The target was a gamma-glutamylcyclotransferase AIG2-like domain-containing protein from Bacteroidota, possibly just one domain of it: MKDLQSMPALIIYGSLAPGESNHSVMDSIKGEWQKAIIKGKLEEGGWGSSLGYHGFILMPKDQAETINCYVLFSDDLTANWDYLDEFEGDGYTRIQTEYELENGEKGTGFIYALKQ

The starting binder was an antibody Fv: VH: DVQLQESGPSLVKPSQTLSLTCSVTGDSLKPLIWSWIRKFPGNRLEYMGYVFPPNIAHYNPSLKSRISITRDTSKNQYYLDLNSVTTEDTATYYCANRQLHYWGQGTLVTVSA VL: DIVLTQSPATLSVTPGNSVSLSCRASQSIYKALHWYQQKSHESPRLLIKYNKELMSGIPSRFSGSGSGTDFTLSINSVETEDFGMYFCQQRIAARFTFGGGTKLEIK

This is the structural model for those sequences.
């Protein structure tokens, strides 16, 4: 029985998402995947760009674009932040931003954004 | 403090398998993604690949399925196997974390008859 | 693969003088360049990540500059402990590549 809003949340918009090339990195992290949107911008400059995955940047609301993503809700995230930080590497910073689920529910989750 | 130590034979004959072990000690268990790098004579560095949980590896395509990188978390050990070696595989071999912040001391492996 | 070309191959300097080491990429790598130092009989040590971020414990006489395809590592007032090899490494592609190195030696 899961209360998703009480769990740590990771917003995934790139190669770690279900069906994407690096999704197997998430195999050891149990949780619930939900489709969502976030507001921001995708830019070149991270290592994922060579694989076709641009990096997220926070933007003011009047400049932000809607980006499709997933949110992983998982109690396992707390023990795995060091692992995920190492996989994403020095070109990304783990920050928080607001997501909106398909059912309209909003929340805050962690996201790997391009280091500015 | 994180300490990495490579171990294995210093001499390997052509056509054999080069097998190395990386042992990790200290409070080093935070990095879970470990890689192998080698430095050839003449100072050329080559990133060979990395392994992450549970035992999934990504390899430099130039090594053409000759390479295997595996892990044993119960021993805090990470392994490199390079099959069918030639004299061109003579190099100093390093283990490191994926981000290359922590490096072992390196071990010279010579491939010769 | 992204090719990194370091120049010069060898740089002789008297301690106290300043030097600049060049790294050129075959295509834009934005700011995704790391600099490593390797002294004789030691493992590489990360000096600067992402062109300009000095690692903890690295003296402020080291600095990075440039972007895109042309990068420079600067060492102001070289000290005797600075002699050794310097490598650049790109982090924009999934397969990391390194430059061929610059040997910094005493004049």

Binder residues carry HC (heavy chain) or LC (light chain), and unlabelled residues are the target's. Numbering runs sequentially along each chain, not by an antibody scheme. All structures and binding effects here were computed, and none was measured in a laboratory.

The site combined helices and loops. HC lay against helical Val25, Tyr83, Glu86 and Phe87. LC covered the glycine-rich loop from Glu44 to Leu51 and reached Asp90 and Lys115. Each candidate was made from, and compared with, the working design, meaning the best so far.

The first candidate was HC p.Leu32Trp/p.Arg98Thr with LC p.Glu53Trp/p.Ile92Ser. HC Leu32 had touched Tyr83 and Glu86, HC Arg98 had hydrogen-bonded to Glu86 and Phe87, LC Glu53 had formed a salt bridge with Lys115, and LC Ile92 had rested on Gly45 and Gly46. It was predicted to bind far more weakly, and no reliable complex emerged. Removing two charged contact residues at once may have been too costly.

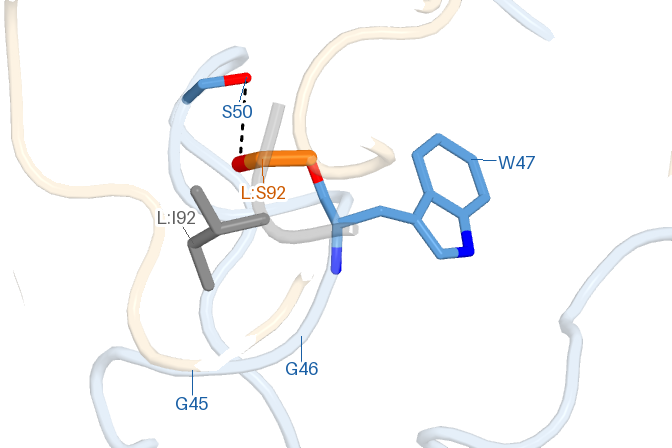
LC p.Ile92Ser beside Gly45, Gly46, Trp47 and Ser50, with the old side chain gray, the new one orange and target residues blue. In every panel, a dashed line is a polar contact in that particular model; some don't hold up in repeat predictions, and the text doesn't count them.

Next came HC p.Pro53Leu/p.Asn97Glu/p.Arg98Gln with LC p.Lys31Leu. HC Pro53 had leaned on Tyr83, HC Asn97 and HC Arg98 had bonded to Glu86, and LC Lys31 to the Gln116 backbone. These changes were predicted to impair binding severely, leaving the binder's placement uncertain. Adding a negative charge and removing a positive one beside Glu86 plausibly caused repulsion.

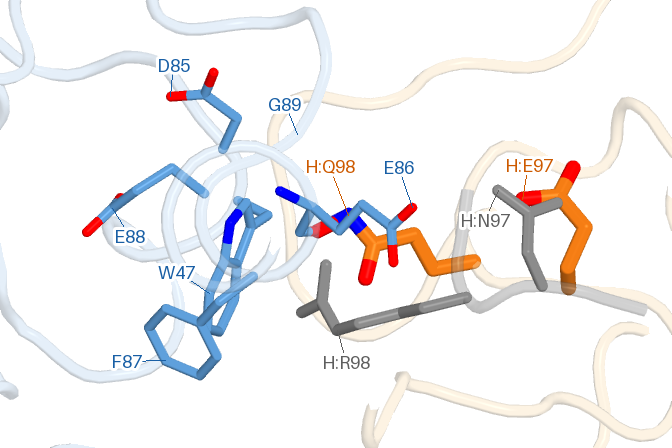
HC p.Asn97Glu/p.Arg98Gln near Glu86, Phe87 and Glu88.

HC p.Leu32Asp/p.Ile33His with LC p.Glu53Leu/p.Ile92Val altered both chains' contacts. HC Leu32 and HC Ile33 had covered Tyr83, the latter also Glu86 and Phe87, while the LC residues had met Lys115 and the glycine loop. The candidate was predicted to bind much worse and could not be placed reliably. Polar side chains may have suited the aromatic patch less well than isoleucine and leucine together.

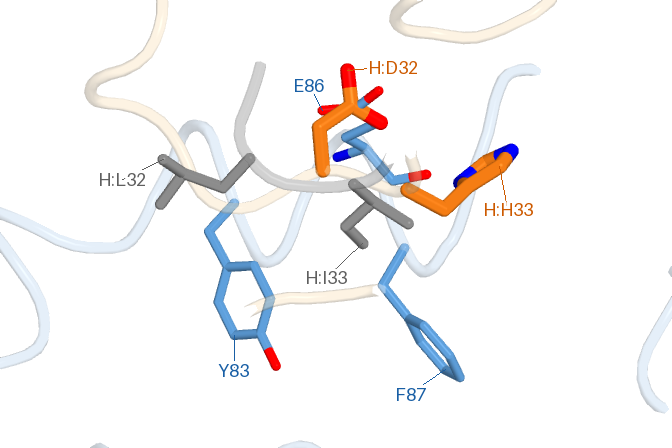
HC p.Leu32Asp/p.Ile33His laid onto the earlier design's pose, by Tyr83, Glu86 and Phe87.

HC p.Pro31Leu/p.Arg98Ser replaced a proline that grazed Glu86 and the arginine lying against Phe87. The pair was expected to hurt greatly, again without a dependable structure. Every replacement of HC Arg98 had now gone this way, suggesting that its long, positive side chain mattered, although it was never changed alone.

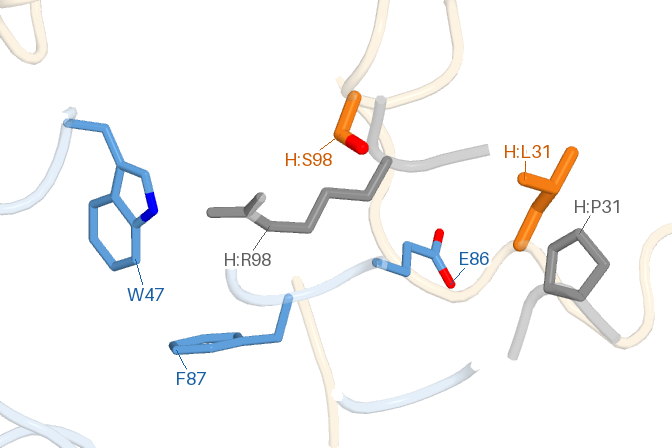
HC p.Pro31Leu/p.Arg98Ser near Trp47, Glu86 and Phe87.

In HC p.Phe52Leu/p.Pro53Lys/p.Pro54Asn with LC p.Ala94Phe, the outgoing HC Phe52 had touched Val25 and Tyr83, HC Pro53 Tyr83, and HC Pro54 nothing consistently. LC Ala94 had sat against Trp47 and Leu51. The set was predicted to improve binding and became the working design. HC Leu52 kept Val25, HC Lys53 added a hydrogen bond to Asn80, and HC Asn54 bonded to the Ser24 backbone. LC Phe94 offered a larger hydrophobic surface to the same neighbours. New bonds and fuller packing could both have contributed.

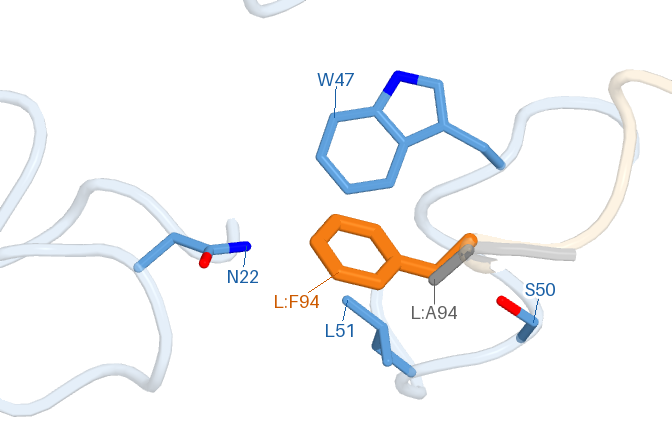
LC p.Ala94Phe among Asn22, Trp47, Ser50 and Leu51.

LC p.Ala32Glu/p.Ile92Ser changed an alanine without lasting contacts and the isoleucine over Gly45 and Gly46. This candidate was predicted to bind far more tightly, and both changes were carried forward. LC Glu32 bonded to the Gly46 backbone, while LC Ser92 paired its backbone with Gly48, Ser49 and Ser50 and made further bonds to those serines. Glycine-rich loops expose their backbone, so a small polar residue probably allowed a closer approach. The same serine had appeared in the first candidate, so its context evidently mattered.

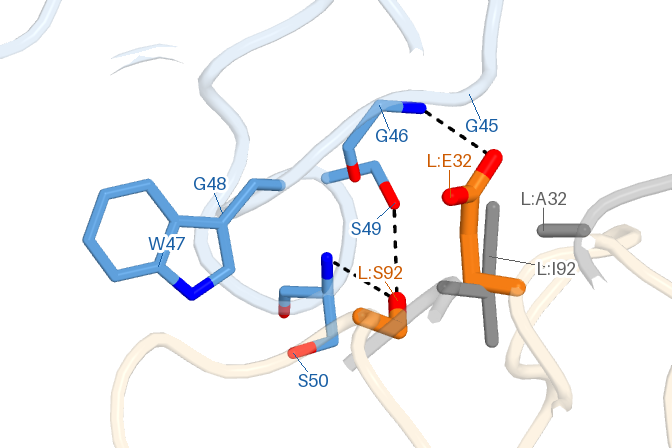
LC p.Ala32Glu/p.Ile92Ser along the loop from Gly45 to Ser50.

LC p.Ser28Asp/p.Ser92Asn then exchanged a serine that brushed Ser50 and the serine bonded along the loop. Binding was predicted to be weaker. LC Asp28 made no lasting contact, and LC Asn92 bonded to Gly46 and Gly48 but no longer to Ser49 or Ser50. The larger amide probably fitted less closely.

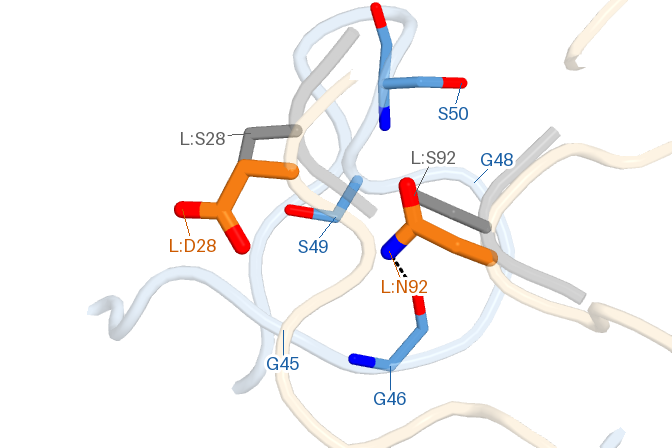
LC p.Ser28Asp/p.Ser92Asn near Gly46, Gly48, Ser49 and Ser50.

HC p.Ile33Arg/p.Asn54His was combined with LC p.Arg91Lys/p.Phe96Arg. HC Ile33 had lain across Tyr83, Glu86 and Phe87, HC Asn54 against Ser28, and LC Phe96 against Trp47, which LC Arg91 skimmed. The changes were predicted to impair binding sharply, and no trustworthy complex resulted. Putting charged arginines into two hydrophobic contacts was a likely cause.

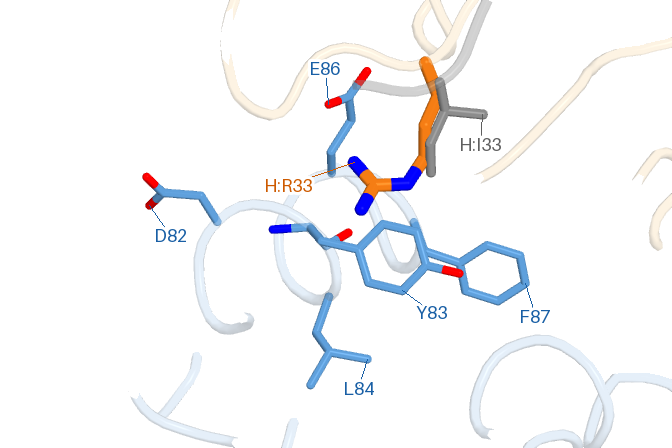
HC p.Ile33Arg laid onto the earlier design's pose, facing Tyr83, Glu86 and Phe87.

Another candidate carried HC p.Gln99Asn/p.His101Lys with LC p.Tyr30His/p.Arg91Asn. HC Gln99 had met Gly89, and LC Tyr30 Glu44, Gly45 and Ser49. HC His101 and LC Arg91 had only grazed Asp90 and the glycine loop, respectively. It was predicted to bind worse. Neither new HC residue held a contact, LC His30 kept only Glu44, and LC Ala93 lost its backbone bonds to Trp47 and Ser50, suggesting a loosened grip on the loop.

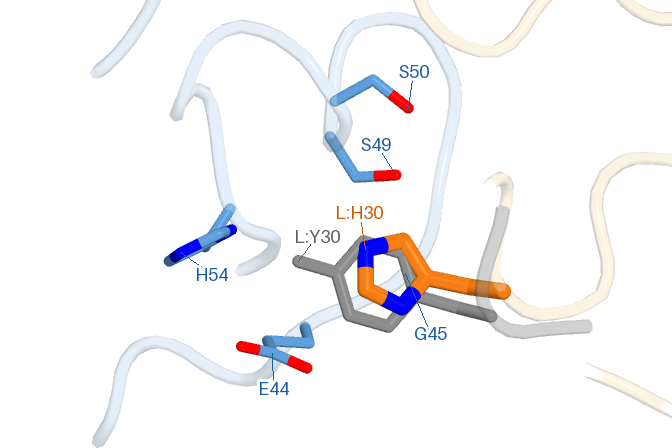
LC p.Tyr30His beside Glu44, Gly45 and Ser49.

HC p.Lys30Met/p.Leu32Phe came with LC p.Tyr30His/p.Ala93Lys. HC Lys30 had brushed Glu86, and HC Leu32 had touched Asp82, Tyr83 and Glu86. LC Tyr30 had covered the loop's start, and LC Ala93 had bonded through its backbone to Trp47 and Ser50. A large loss of binding was predicted. HC Phe32 preserved its contacts and LC His30 again kept only Glu44, while LC Lys93 merely leaned on Ser50. Its long side chain may have displaced the backbone from its partners.

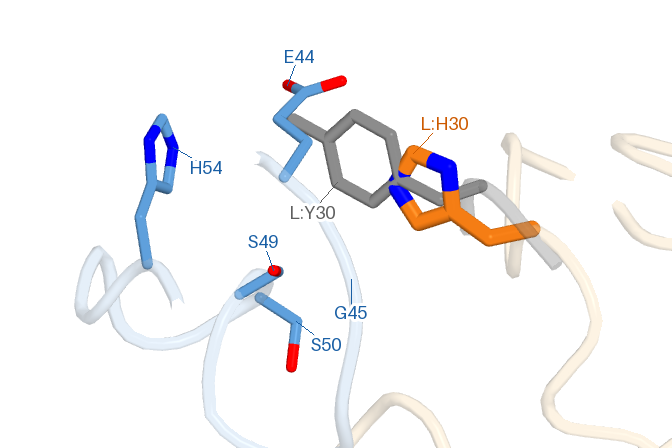
LC p.Tyr30His with Glu44, Gly45, Ser49 and Ser50.

HC p.Ile56Gln was tried with LC p.Gln27Glu/p.Ser92Thr/p.Phe94Tyr. HC Ile56 had touched Ser24 and Asp27, and LC Gln27 had skimmed Ser50. Beside loop-bound LC Ser92, LC Phe94 had by now settled among Ser15, Trp47, Gly48, Leu51 and Tyr53. The candidate was predicted to bind much more weakly. HC Gln56 bonded to Asp27, but LC Thr92 lost the backbone pairing, and LC Tyr94 bonded to Asn22, keeping only Trp47 from that pocket. An extra methyl and hydroxyl may have spoiled two snug fits.

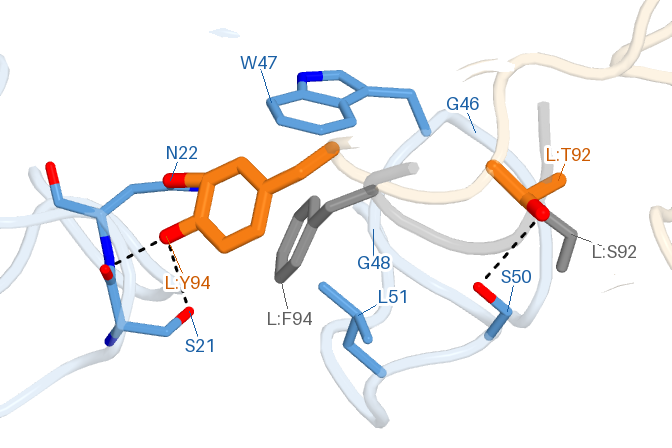
LC p.Ser92Thr/p.Phe94Tyr near Asn22, Trp47, Ser50 and Leu51.

HC p.Leu52Phe/p.Gln99Phe/p.His101Tyr with LC p.Phe94Asn followed. HC Leu52 had touched Val25, Tyr83 and Phe87, HC Gln99 Gly89, and HC His101 faintly Asp90, while LC Phe94 had filled its pocket. The combination was expected to hurt. HC Phe52 kept the same neighbours, HC Phe99 spread onto Trp47, Phe87 and Glu88, and HC Tyr101 bonded to Asp90. LC Asn94 retained only Trp47, however, and emptying the pocket probably outweighed those additions.

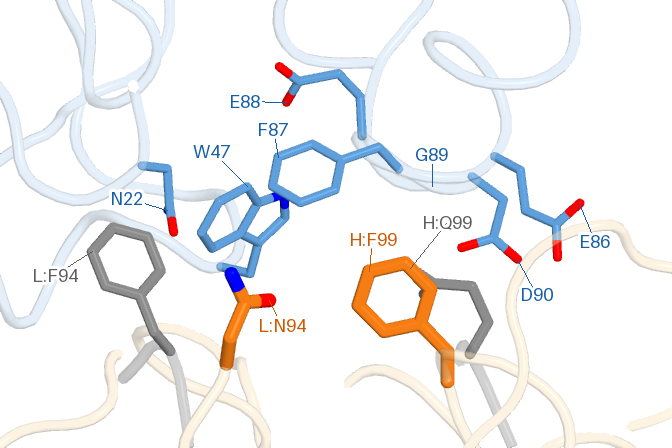
HC p.Gln99Phe and LC p.Phe94Asn around Trp47, Phe87 and Gly89.

HC p.Leu32Ser with LC p.Tyr30Ala/p.Glu32Ala/p.Phe94Glu replaced the leucine on Tyr83, two residues covering Gly45, and the pocket phenylalanine. This was predicted to impair binding greatly. HC Ser32 hardly reached Tyr83, neither alanine held a contact, and LC Glu94 kept just Trp47 and Leu51. Losing the Gly46 bond and placing a charge among hydrophobic neighbours both looked costly.

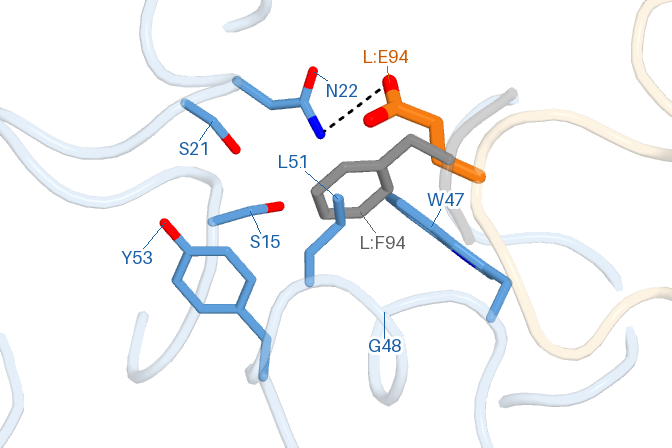
LC p.Phe94Glu among Ser15, Trp47, Leu51 and Tyr53.

HC p.Leu52Trp/p.His58Thr was paired with LC p.Glu32Gln/p.Ser92Tyr. HC Leu52 had sat between Val25 and the helical aromatics, HC His58 had grazed Asn22 and Ser24, and both LC residues had bonded to the glycine loop. The candidate was predicted to bind far worse. HC Trp52 additionally reached Leu84 and Ser28, and LC Gln32 shifted its bond to Gly45. LC Tyr92 lost the Ser49 and Ser50 bonds, and HC Arg98 left Phe87. The added bulk may have disturbed both halves of the interface.

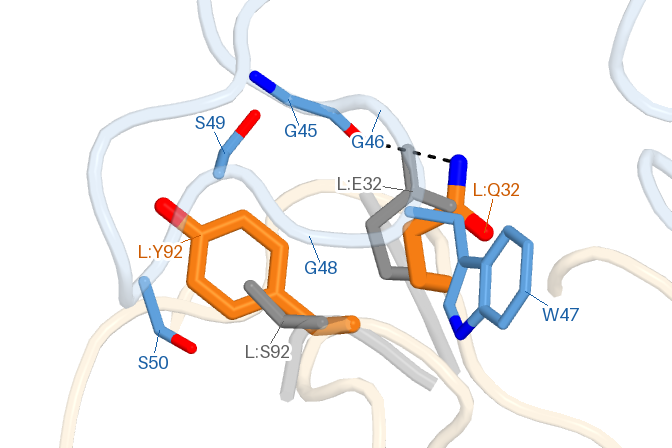
LC p.Glu32Gln/p.Ser92Tyr along Gly45 to Ser50.

HC p.Pro31Gly/p.Leu32Pro/p.Lys53Arg accompanied LC p.Tyr30Gly. HC Pro31 had brushed Glu86, HC Leu32 had bonded to it through its backbone, HC Lys53 had engaged Asn80 and Tyr83, and LC Tyr30 had covered Glu44. These were expected to hurt. HC Arg53 kept its contacts, whereas HC Pro32 and LC Gly30 lost theirs. Proline has no backbone NH to donate, which could explain the missing Glu86 bond.

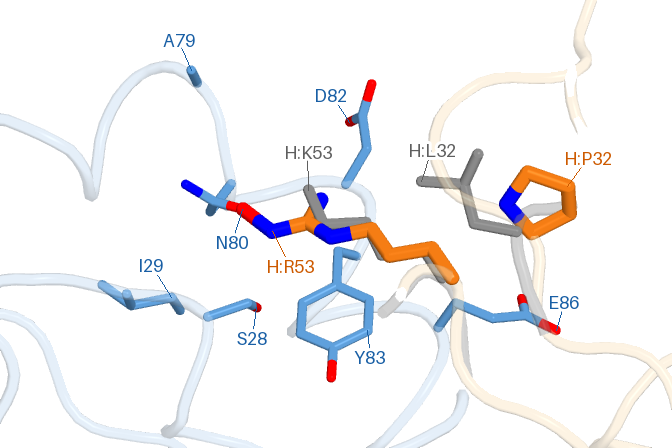
HC p.Leu32Pro/p.Lys53Arg near Asn80, Asp82, Tyr83 and Glu86.

HC p.Ser28Thr/p.Leu32His with LC p.Tyr30Ser/p.Ala93Gly changed HC Ser28, which had no stable contact, HC Leu32 on Tyr83, LC Tyr30 over Glu44, and backbone-bonded LC Ala93. It was predicted to bind better and became the working design. HC His32 kept Tyr83 and the Glu86 bond, LC Ser30 kept Glu44, and LC Gly93 kept its Trp47 and Ser50 bonds. Elsewhere, HC His58 bonded to Ser24, and HC Gln99 to the Glu86 and Phe87 backbones. Subtle repositioning may have helped, but the changed residues' own contacts did not explain the gain.

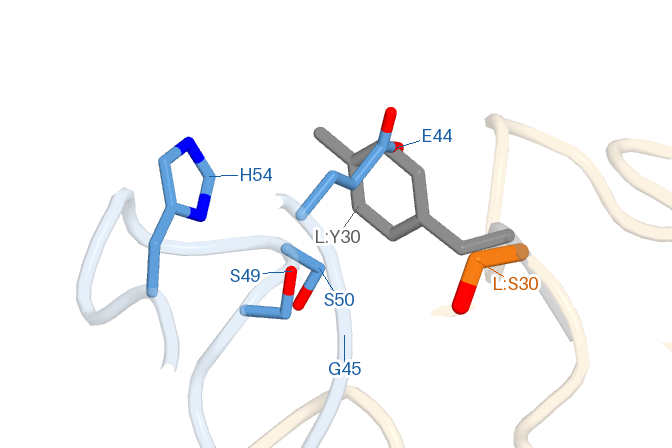
LC p.Tyr30Ser beside Glu44, Gly45 and Ser49.

HC p.Tyr50Phe was joined to LC p.Ser28His/p.Ser92Thr/p.Phe94Thr. HC Tyr50 had rested on Phe87, LC Ser28 had bonded to Glu44, and LC Ser92 and LC Phe94 had held the loop and pocket. Binding was predicted to be much weaker. The first two positions kept their contacts, but LC Thr92 retained only a bond to Ser50, and LC Thr94 left the pocket for Phe87. The branched threonines probably unseated this LC loop.

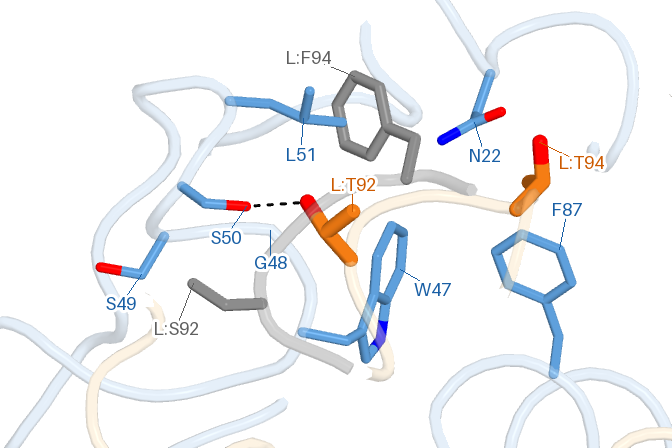
LC p.Ser92Thr/p.Phe94Thr near Trp47, Ser50, Leu51 and Phe87.

HC p.Tyr50Ile with LC p.Tyr50Phe/p.Arg91Met/p.Ser92Tyr replaced the HC tyrosine on Phe87, the LC tyrosine bonded to Asp90 and Gly91, and two residues facing the glycine loop. The set was predicted to impair binding heavily. HC Ile50 lost contact, LC Phe50 stayed put without its hydrogen bonds, LC Met91 touched Trp47, and LC Tyr92 only skimmed the loop. Hydrophobic contact apparently could not replace the lost polar bonds.

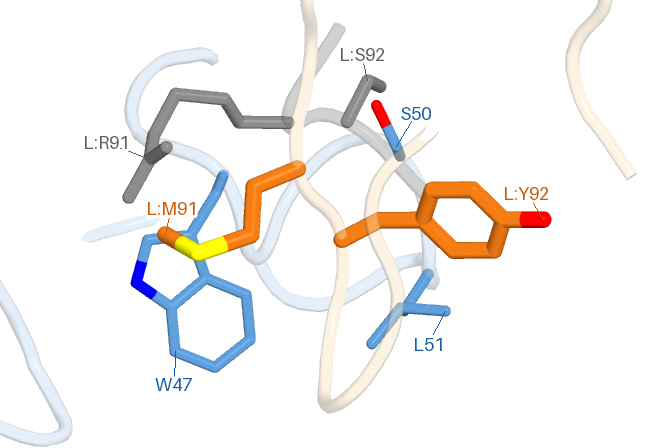
LC p.Arg91Met/p.Ser92Tyr near Trp47, Ser50 and Leu51, with the old binder laid onto the new pose.

The best design overall carried HC p.Ser28Thr/p.Leu32His/p.Phe52Leu/p.Pro53Lys/p.Pro54Asn and LC p.Tyr30Ser/p.Ala32Glu/p.Ile92Ser/p.Ala93Gly/p.Ala94Phe. It was predicted to bind far more tightly than the start, with a confidently modelled interface.

Its sequence was: VH: DVQLQESGPSLVKPSQTLSLTCSVTGDTLKPHIWSWIRKFPGNRLEYMGYVLKNNIAHYNPSLKSRISITRDTSKNQYYLDLNSVTTEDTATYYCANRQLHYWGQGTLVTVSA VL: DIVLTQSPATLSVTPGNSVSLSCRASQSISKELHWYQQKSHESPRLLIKYNKELMSGIPSRFSGSGSGTDFTLSINSVETEDFGMYFCQQRSGFRFTFGGGTKLEIK

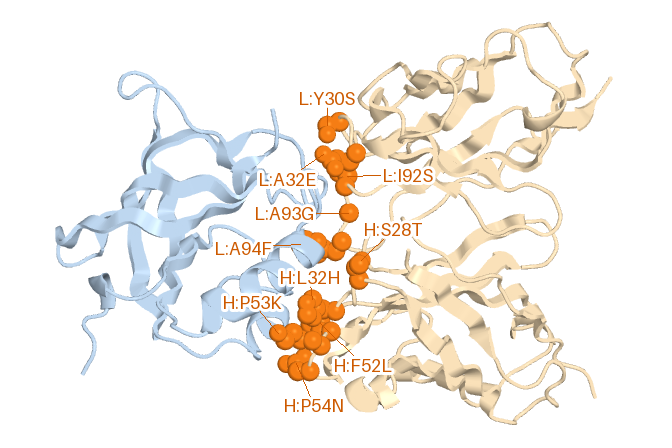
The whole final complex, with the target pale blue, the binder pale orange and side chains that differ from the start as orange spheres.

Because changes always came in groups, the preferences for this target were inferred. Along the glycine-rich loop, the predictions favored serine at LC 92 and glycine or alanine at LC 93, small enough for close backbone bonding, with glutamate at LC 32 reaching Gly46. They favored phenylalanine at LC 94 against Trp47, Leu51 and Tyr53, and a tyrosine hydroxyl at LC 50 for Asp90 and Gly91.

On the helical side, they favored hydrophobic HC Ile33, HC Tyr50 and HC Leu52 around Phe87, with HC Arg98 alongside. HC 32 needed to touch Tyr83 while keeping its backbone bond to Glu86, and a long basic residue at HC 53 reached Asn80. The predictions argued against bulk at LC 92 or LC 93, polar groups at LC 94 or HC 33, proline at HC 32, and replacing HC Arg98.